Q: What surface of the target does this binder cover?

A: The target is CpdA, a bacterial 3',5'-cyclic AMP phosphodiesterase. The covered patch is mostly loops, with a few helical residues, and mixes arginines, acidic groups, exposed backbone and a phenylalanine ring. The 93-residue minibinder meets it with its first two helices and the loop between them.

Q: Here is the target sequence: MTTTTTEDTTFLVQLTDLHIREPGRLAYGRIDTAPFLEHAVQSVLRLPQRPDAVVITGDLSDFGRAAEYEHLARLLAPLTMPVYLMPGNHDDRGQLRRSFPGHAYLAAGVGSAGFVQYAVRVGALRLLTLDTCVPGASHGELCGERLGWLEEQLDACRGEPVVIAMHHPPFRTLIGHMDEIGLQRGAEALEALVARHGNVERVICGHLHRAIDVRFGGTIASTSPAPAHQVCLDLSPGAPSAWALEPPGFRVHAWSAQDGRLVTHLAASGTFEGPFPFHDNGELID

And here is the starting binder: MSLEFLKAFLDSARRYIYEQVFGDDSDEAYAAKKANRAIEAFYSFMRRNGLVDDDESDEDILDLLMEYLEEEGYSDEVIRAARRLFLQFLESR

A model of the two together, with the target as the first chain:
């Protein structure tokens, strides 16, 4: 009897928006983000299924400084599976490349600005990353060079399940102050491109520090919670720009080759009581 | 002051970051990055509060920027960098 095993399932963990500072330095004057990342890393290591890779969908650092990336590298060291890095609006793509020389996929640039865009295999999945950064701005963009590269990769990946990763989500979230610094150009063109490629299983994003899901080009575009701080859930038109220490989390993306579909879970970061069984000796525990 | 003026200032600061600061890890570049974010926050504050319709001199706008940064608790280093970016913007006009 042939059984389905974890080898028929690809596990891609998404962390995002780490905002790592130099050791001991606080983000926003209040948060040491490093212990939160340590907790998230341990939560990933405690998963019963070893991830085939971890992708971190931008905002690795807070200011793109060498010392921030050196600290990040130490904090990520317990993750012995492949870890895929990409920039967010708080990162510096040049310093990212210099700080992670062992991450060969970072070296090649796309287009005139040397965008950090790459394609890698994660088990049965193709992971395609987009650089949405506009240096000096909080908002993001996808220009013709970036989208042209994506189209070429999607054409090359026909028949394979694809996950697209990008920092700025290509959709409005209805959190007004975040929508003002969202993806300002290229969302419609991206959606059309995704709609033409039925093998795109997800568009996974960061930036929002929240779990948000939207129908997008015949698939799901989504964001993930962050390890430390989250953007306040306030959909009021005049909502202030604010954050809170809501429970942190991350996403687990599981591709089932047998079922031909991607299943996305929201995982909590931290230590919780349990697991506790539902049954004892085949009987429901009452 | 007009929203166009504040936007042009913000665009000038962004261009400086891209051309002169991006990829530079010096303390001066770090201060400039912090100042650029503060300028973006100032722009958003002025826009959201409808404070963009007055005719004000360049000096008045600089005073508003300095007051905003002081009230928000930015360091002297960041305030000086933001002032420098504003003065550079005025020179380039």
């Amino acid at each position: 009897m042939t059984t389905t095993t974890t080898e028929d399932t690809t596990f891609l963990v998404q962390l995002t928006d780490l905002h790592i500072r130099e050791p001991g330095r606080l983000a926003y004057g209040r948060i040491d983000t490093a212990p939160f990342l340590e907790h998230a890393v341990q939560s990933v290591l405690r998963l019963p299924q070893r991830p085939d890779a971890v992708v971190i969908t931008g905002d690795l650092s807070d200011f793109g400084r060498a010392a921030e990336y050196e600290h990040l590298a130490r904090l990520l060291a317990p993750l012995t599976m492949p870890v895929y890095l990409m920039p967010g609006n708080h990162d510096d793509r040049g310093q990212l490349r210099r700080s992670f020389p062992g991450h060969a996929y970072l070296a090649a640039g796309v287009g005139s600005a040397g965008f950090v865009q790459y394609a890698v295999r994660v088990g049965a999945l193709r992971l395609l990353t987009l650089d949405t950064c506009v240096p000096g701005a909080s908002h993001g963009e996808l220009c013709g060079e970036r989208l042209g590269w994506l189209e070429e990769q999607l054409d090359a990946c026909r028949g394979e399940p694809v996950v697209i990763a990008m920092h700025h989500p290509p959709f409005r979230t209805l959190i007004g102050h975040m929508d003002e610094i969202g993806l300002q150009r290229g969302a419609e063109a991206l959606e059309a491109l995704v709609a033409r490629h039925g093998n795109v299983e997800r568009v996974i994003c960061g930036h929002l520090h929240r779990a948000i899901d939207v129908r997008f080009g015949g698939t799901i575009a989504s964001t993930s919670p962050a390890p430390a701080h989250q953007v306040c859930l306030d959909l009021s038109p005049g909502a202030p720009s604010a954050w809170a220490l809501e429970p942190p989390g991350f996403r687990v993306h599981a591709w089932s080759a047998q079922d031909g579909r991607l299943v996305t879970h929201l995982a909590a970061s931290g230590t919780f009581e349990g697991p506790f069984p539902f049954h004892d000796n085949g009987e429901l525990i009452d | 002051m007009s929203l166009e003026f504040l936007k042009a200032f913000l665009d000038s600061a962004r261009r400086y970051i891209y051309e002169q600061v991006f990829g530079d890890d010096s303390d001066e570049a770090y201060a400039a990055k912090k100042a650029n974010r503060a300028i973006e926050a100032f722009y958003s504050f002025m826009r959201r509060n409808g404070l963009v319709d007055d005719d004000e001199s360049d000096e008045d706008i600089l005073d508003l920027l300095m007051e905003y940064l002081e009230e928000e608790g930015y360091s002297d280093e960041v305030i000086r960098a933001a002032r420098r970016l504003f003065l550079q913007f005025l020179e380039s006009r």

How firm is what we know about the pair?

A: All structures and outcomes here come from a structural model, so they are plausible predictions that no measurement has confirmed. Each round makes a substitution in the parent, meaning the best design so far.

Q: What does Y30→I do?

A: Y30, on binder helix 2, hydrogen-bonds to the target's R21 and R25 and rests against its F63 and R65. With isoleucine, predicted affinity is far lower. The model finds no reliable placement for the binder, probably because a short, branched side chain supplies neither the ring nor the hydroxyl.

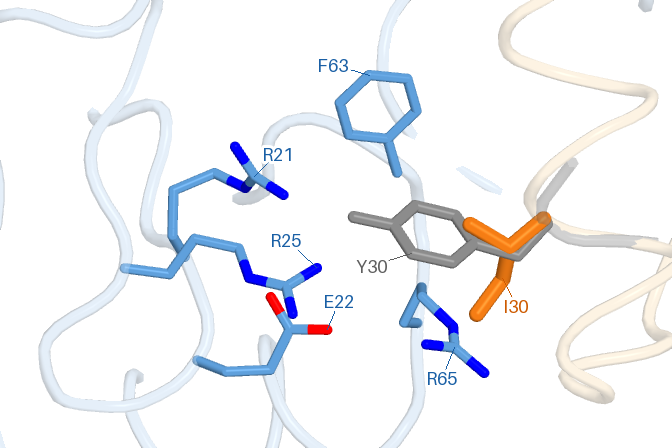
Y30→I is overlaid on the parent's pose, with the old side chain gray, the new one orange, and target residues including R21, R25, F63 and R65 blue. Throughout, dashed lines are the polar contacts of just the one model drawn; the text follows the consensus of the predictions, so the two can differ.

Q: What about R37→E?

A: R37, also on helix 2, hydrogen-bonds to the target's D62 backbone and H90, and lies against F63 and H90. The substitution is computed to be strongly unfavorable. No dependable complex emerges. Glutamate likely cannot replace arginine's reach or hydrogen-bond donors, and it would bring negative charge toward D62.

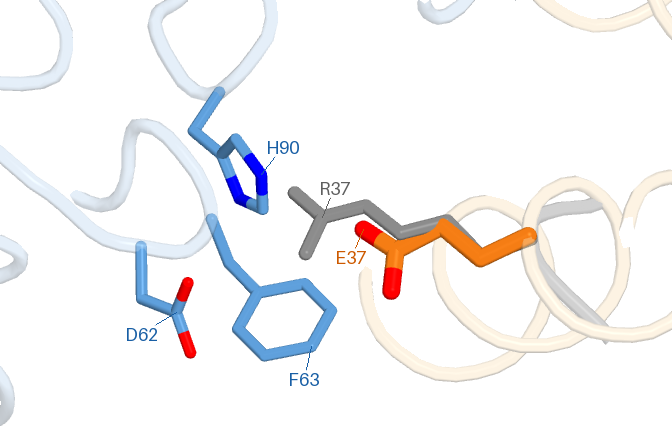
R37→E is overlaid on the parent's pose beside target D62, F63 and H90.

Q: And Y30→Q?

A: This replaces the tyrosine that spans target R21, R25, F63 and R65. Predicted affinity is again much lower, and the binder's position is uncertain. Glutamine can form hydrogen bonds, so polarity alone seems insufficient here.

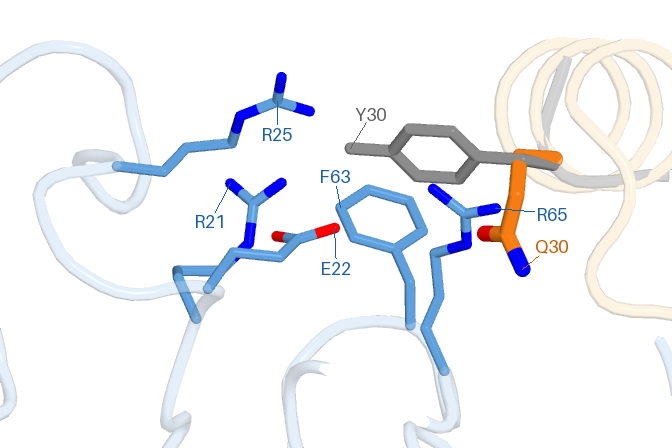
Y30→Q appears on the parent's pose near target R21, R25, F63 and R65.

Q: How does Y18→R fare?

A: Y18, on binder helix 1, leans on target P135. The change is computed to be favorable, and this design becomes the parent. R18 touches the same proline, presumably through its hydrocarbon stem, so the contacts do not explain the gain.

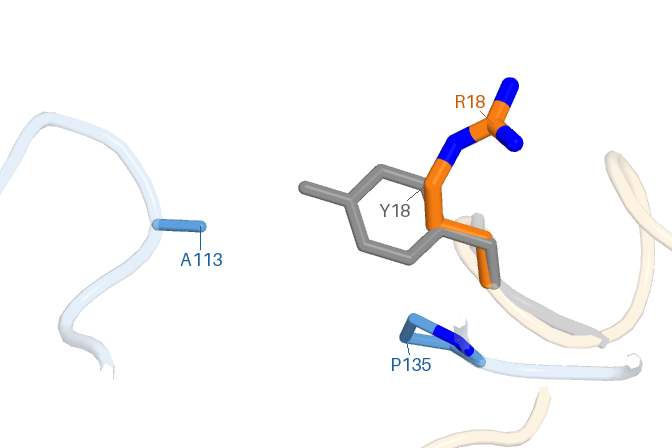
Y18→R is shown with target A113 and P135.

Q: What happens with R48→H?

A: R48, on binder helix 2, forms a salt bridge with target E180. Predicted affinity is essentially unchanged, and the parent keeps arginine. H48 hydrogen-bonds to E180, which suggests that either kind of polar contact serves here.

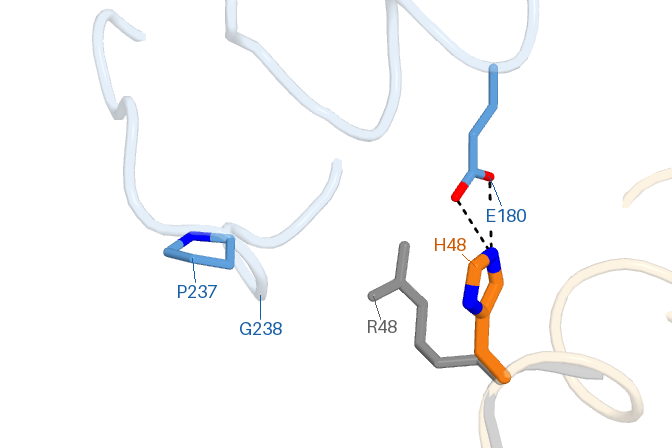
R48→H is shown with target E180, P237 and G238.

Q: What about F22→W?

A: F22, in the binder's loop, sits against target D92, R93 and P135. Tryptophan gives lower predicted affinity. It touches the same residues, leaving the cause unclear, though the larger ring may fit less comfortably.

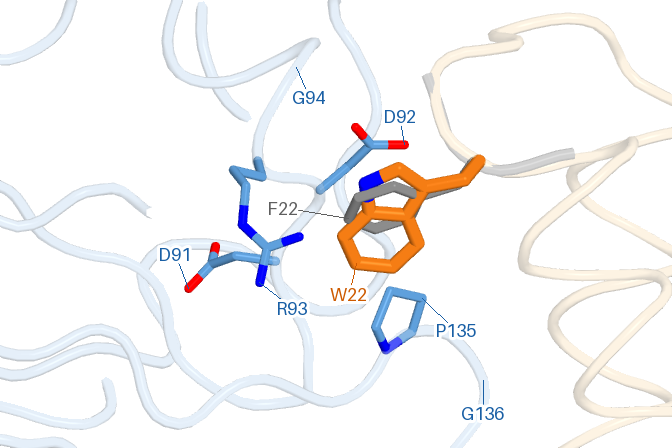
F22→W appears among target residues including D92, R93 and P135.

Q: And its neighbor, with G23→E?

A: The binder's G23 hydrogen-bonds through its backbone to target D92 and R98. This substitution is computed to be unfavorable. E23 keeps those bonds, touches target G94 and forms a salt bridge with R98, but it also lies near the negative D92. Repulsion, or the loss of glycine's backbone freedom, may outweigh the added contacts.

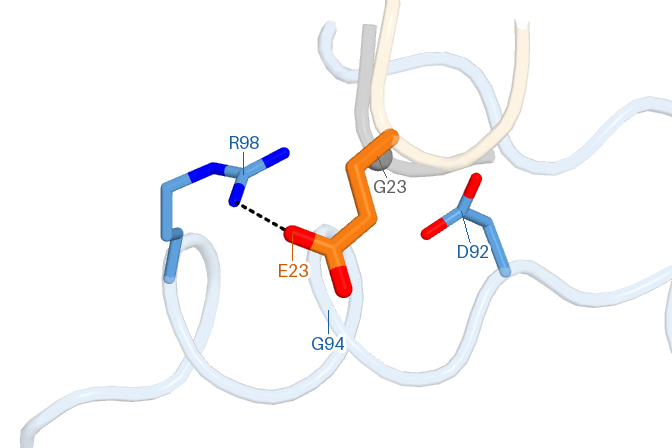
G23→E is shown with target D92, G94 and R98.

Q: What does K34→M do?

A: K34, on binder helix 2, lies against target F63 and near the like-charged R25. Predicted affinity is far lower with methionine. M34 still touches F63 and removes the apparent repulsion, so the contacts do not account for the loss. Lysine's charge may matter in some less direct way.

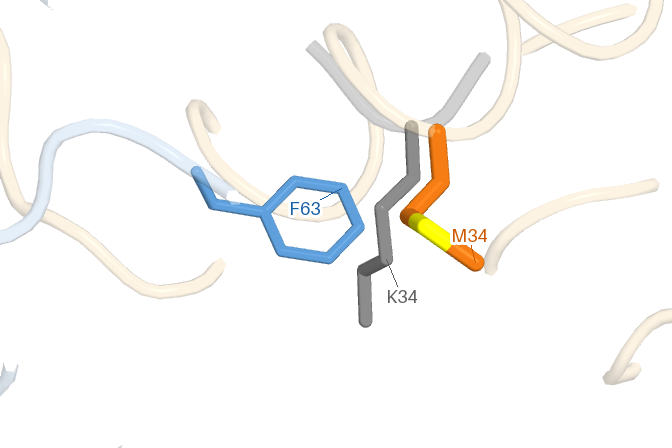
K34→M is shown beside target F63.

Q: How about G23→D?

A: The parent's glycine has its backbone bonds to target D92 and R98. Aspartate is computed to be unfavorable. D23 retains the bond to D92, trades the one to R98 for a salt bridge, touches target G94 and hydrogen-bonds to the Q95 backbone. As with glutamate, crowding the charge of D92 or constraining the loop could be the cost.

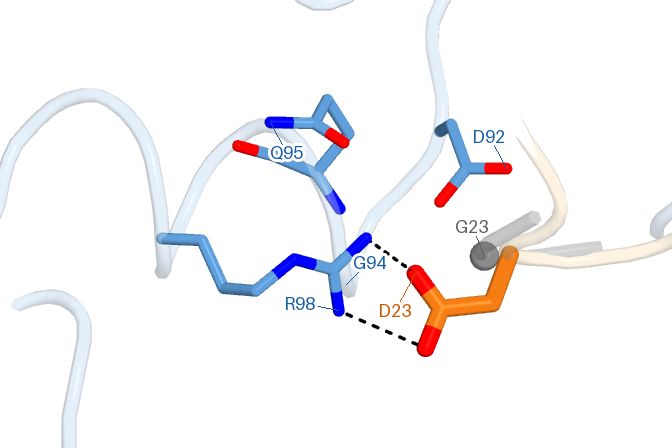
G23→D is shown with target D92, G94, Q95 and R98.

Q: What comes of D25→S?

A: D25, in the binder's loop, holds target R65 by a salt bridge and a backbone hydrogen bond, bonds to the A66 backbone, and nestles against both residues. Serine leaves predicted affinity much lower. S25 only grazes R65, probably lacking the charge and reach to maintain that network.

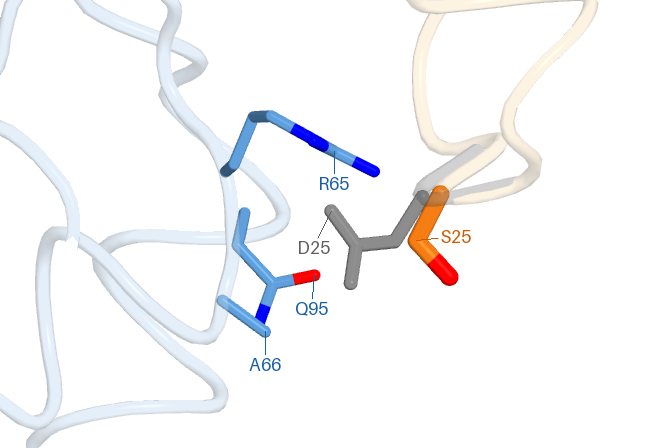
D25→S is shown with target R65, A66 and Q95.

Q: And E40→K?

A: E40, on binder helix 2, sits against target S138 and hydrogen-bonds to its backbone and side chain. The charge reversal is computed to be highly unfavorable, and the model cannot settle on a bound arrangement. A carboxylate can accept bonds from both an amide and a hydroxyl, a role lysine presumably cannot fill.

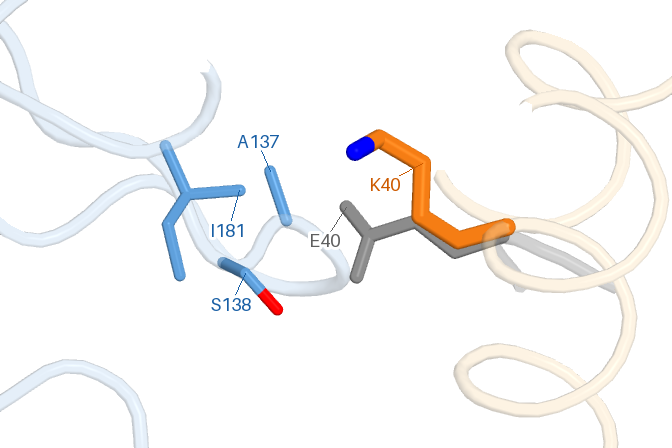
E40→K is overlaid on the parent's pose near target A137, S138 and I181.

Q: What does G23→P do?

A: It alters the binder backbone that bonds to target D92 and R98. Predicted affinity is lower. P23 makes no lasting contact, and the binder's F22 also loses its hold on target D92, R93 and P135. Proline lacks an amide hydrogen and restricts the backbone, so it likely reshapes the loop.

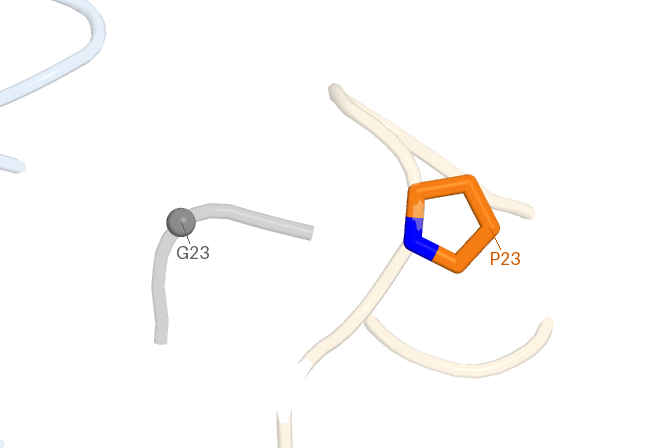
G23→P is shown with the parent overlaid on the new pose and no target residue near enough to draw.

Q: What about Y30→M?

A: In the parent, Y30 hydrogen-bonds to target R21 and R25 and presses against R25, F63 and R65. Methionine is computed to be very unfavorable, with no trustworthy docking. Taken with isoleucine and glutamine, this suggests that the site needs tyrosine's combination of a flat ring and a polar tip.

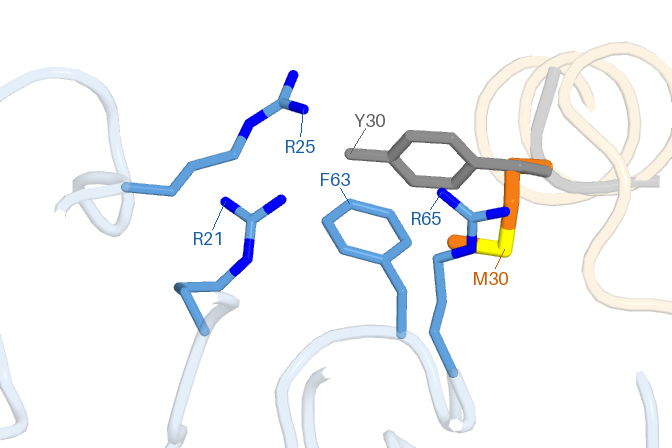
Y30→M is overlaid on the parent's pose among target R21, R25, F63 and R65.

Q: How does D25→L turn out?

A: This replaces the aspartate that engages target R65 and the A66 backbone. Predicted affinity is far lower, and the binding geometry is unresolved. Leucine has roughly aspartate's shape without its charge, so this result and serine's both point to the carboxylate.

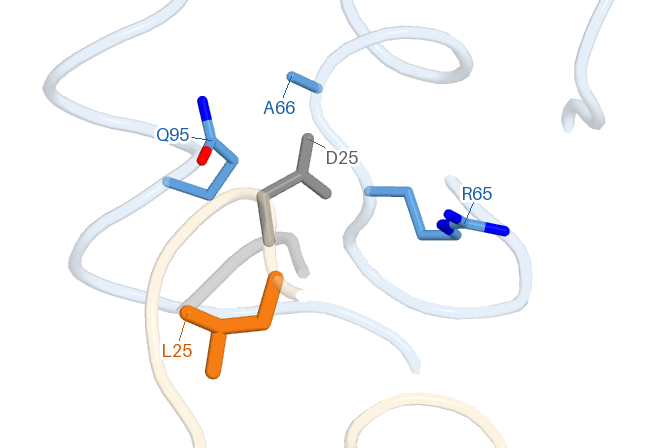
D25→L is shown with target R65, A66 and Q95.

Q: And F22→E?

A: The parent's F22 rests on target D92, R93 and P135. Predicted affinity is higher with glutamate, and the substitution is carried forward. E22 still touches P135 but no longer R93, and it sits near the like-charged D92. Elsewhere, binder N36 now fits against target G136, whose backbone it already hydrogen-bonds. A small shift in seating may help, but the local contacts offer no clear explanation.

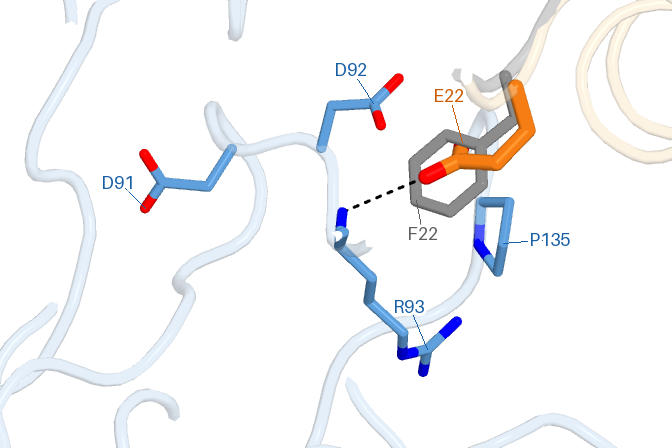
F22→E is shown with target D91, D92, R93 and P135.

Q: Which design is best overall?

A: The one carrying Y18→R/F22→E. Its predicted affinity is higher than the starting binder's, and its interface is modelled with confidence.

Its sequence is: MSLEFLKAFLDSARRYIREQVEGDDSDEAYAAKKANRAIEAFYSFMRRNGLVDDDESDEDILDLLMEYLEEEGYSDEVIRAARRLFLQFLESR

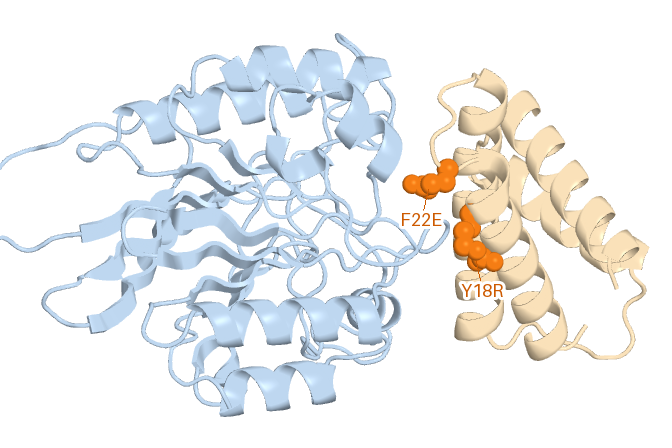
The final complex has the target in pale blue, the binder in pale orange and the Y18→R/F22→E side chains as orange spheres.

Q: So what does this target want from a binder?

A: The predictions favor a helix carrying tyrosine at 30 for the target's R21, R25 and F63, lysine at 34 beside F63, arginine at 37 for the D62 backbone and H90, and glutamate at 40 for S138. In the binder's loop, they favor aspartate at 25 for target R65 and A66, and glycine at 23 for backbone bonds to target D92 and R98.

Around target P135, aromatic rings appear dispensable: arginine is preferred at binder position 18 and glutamate at 22. Position 48 accepts arginine or histidine opposite target E180.

The predictions argue against reversing the binder's charges at 37 or 40, removing them at 25 or 34, giving up the tyrosine at 30, enlarging the ring at 22, or putting an acid or proline at 23, even where the new side chain adds contacts.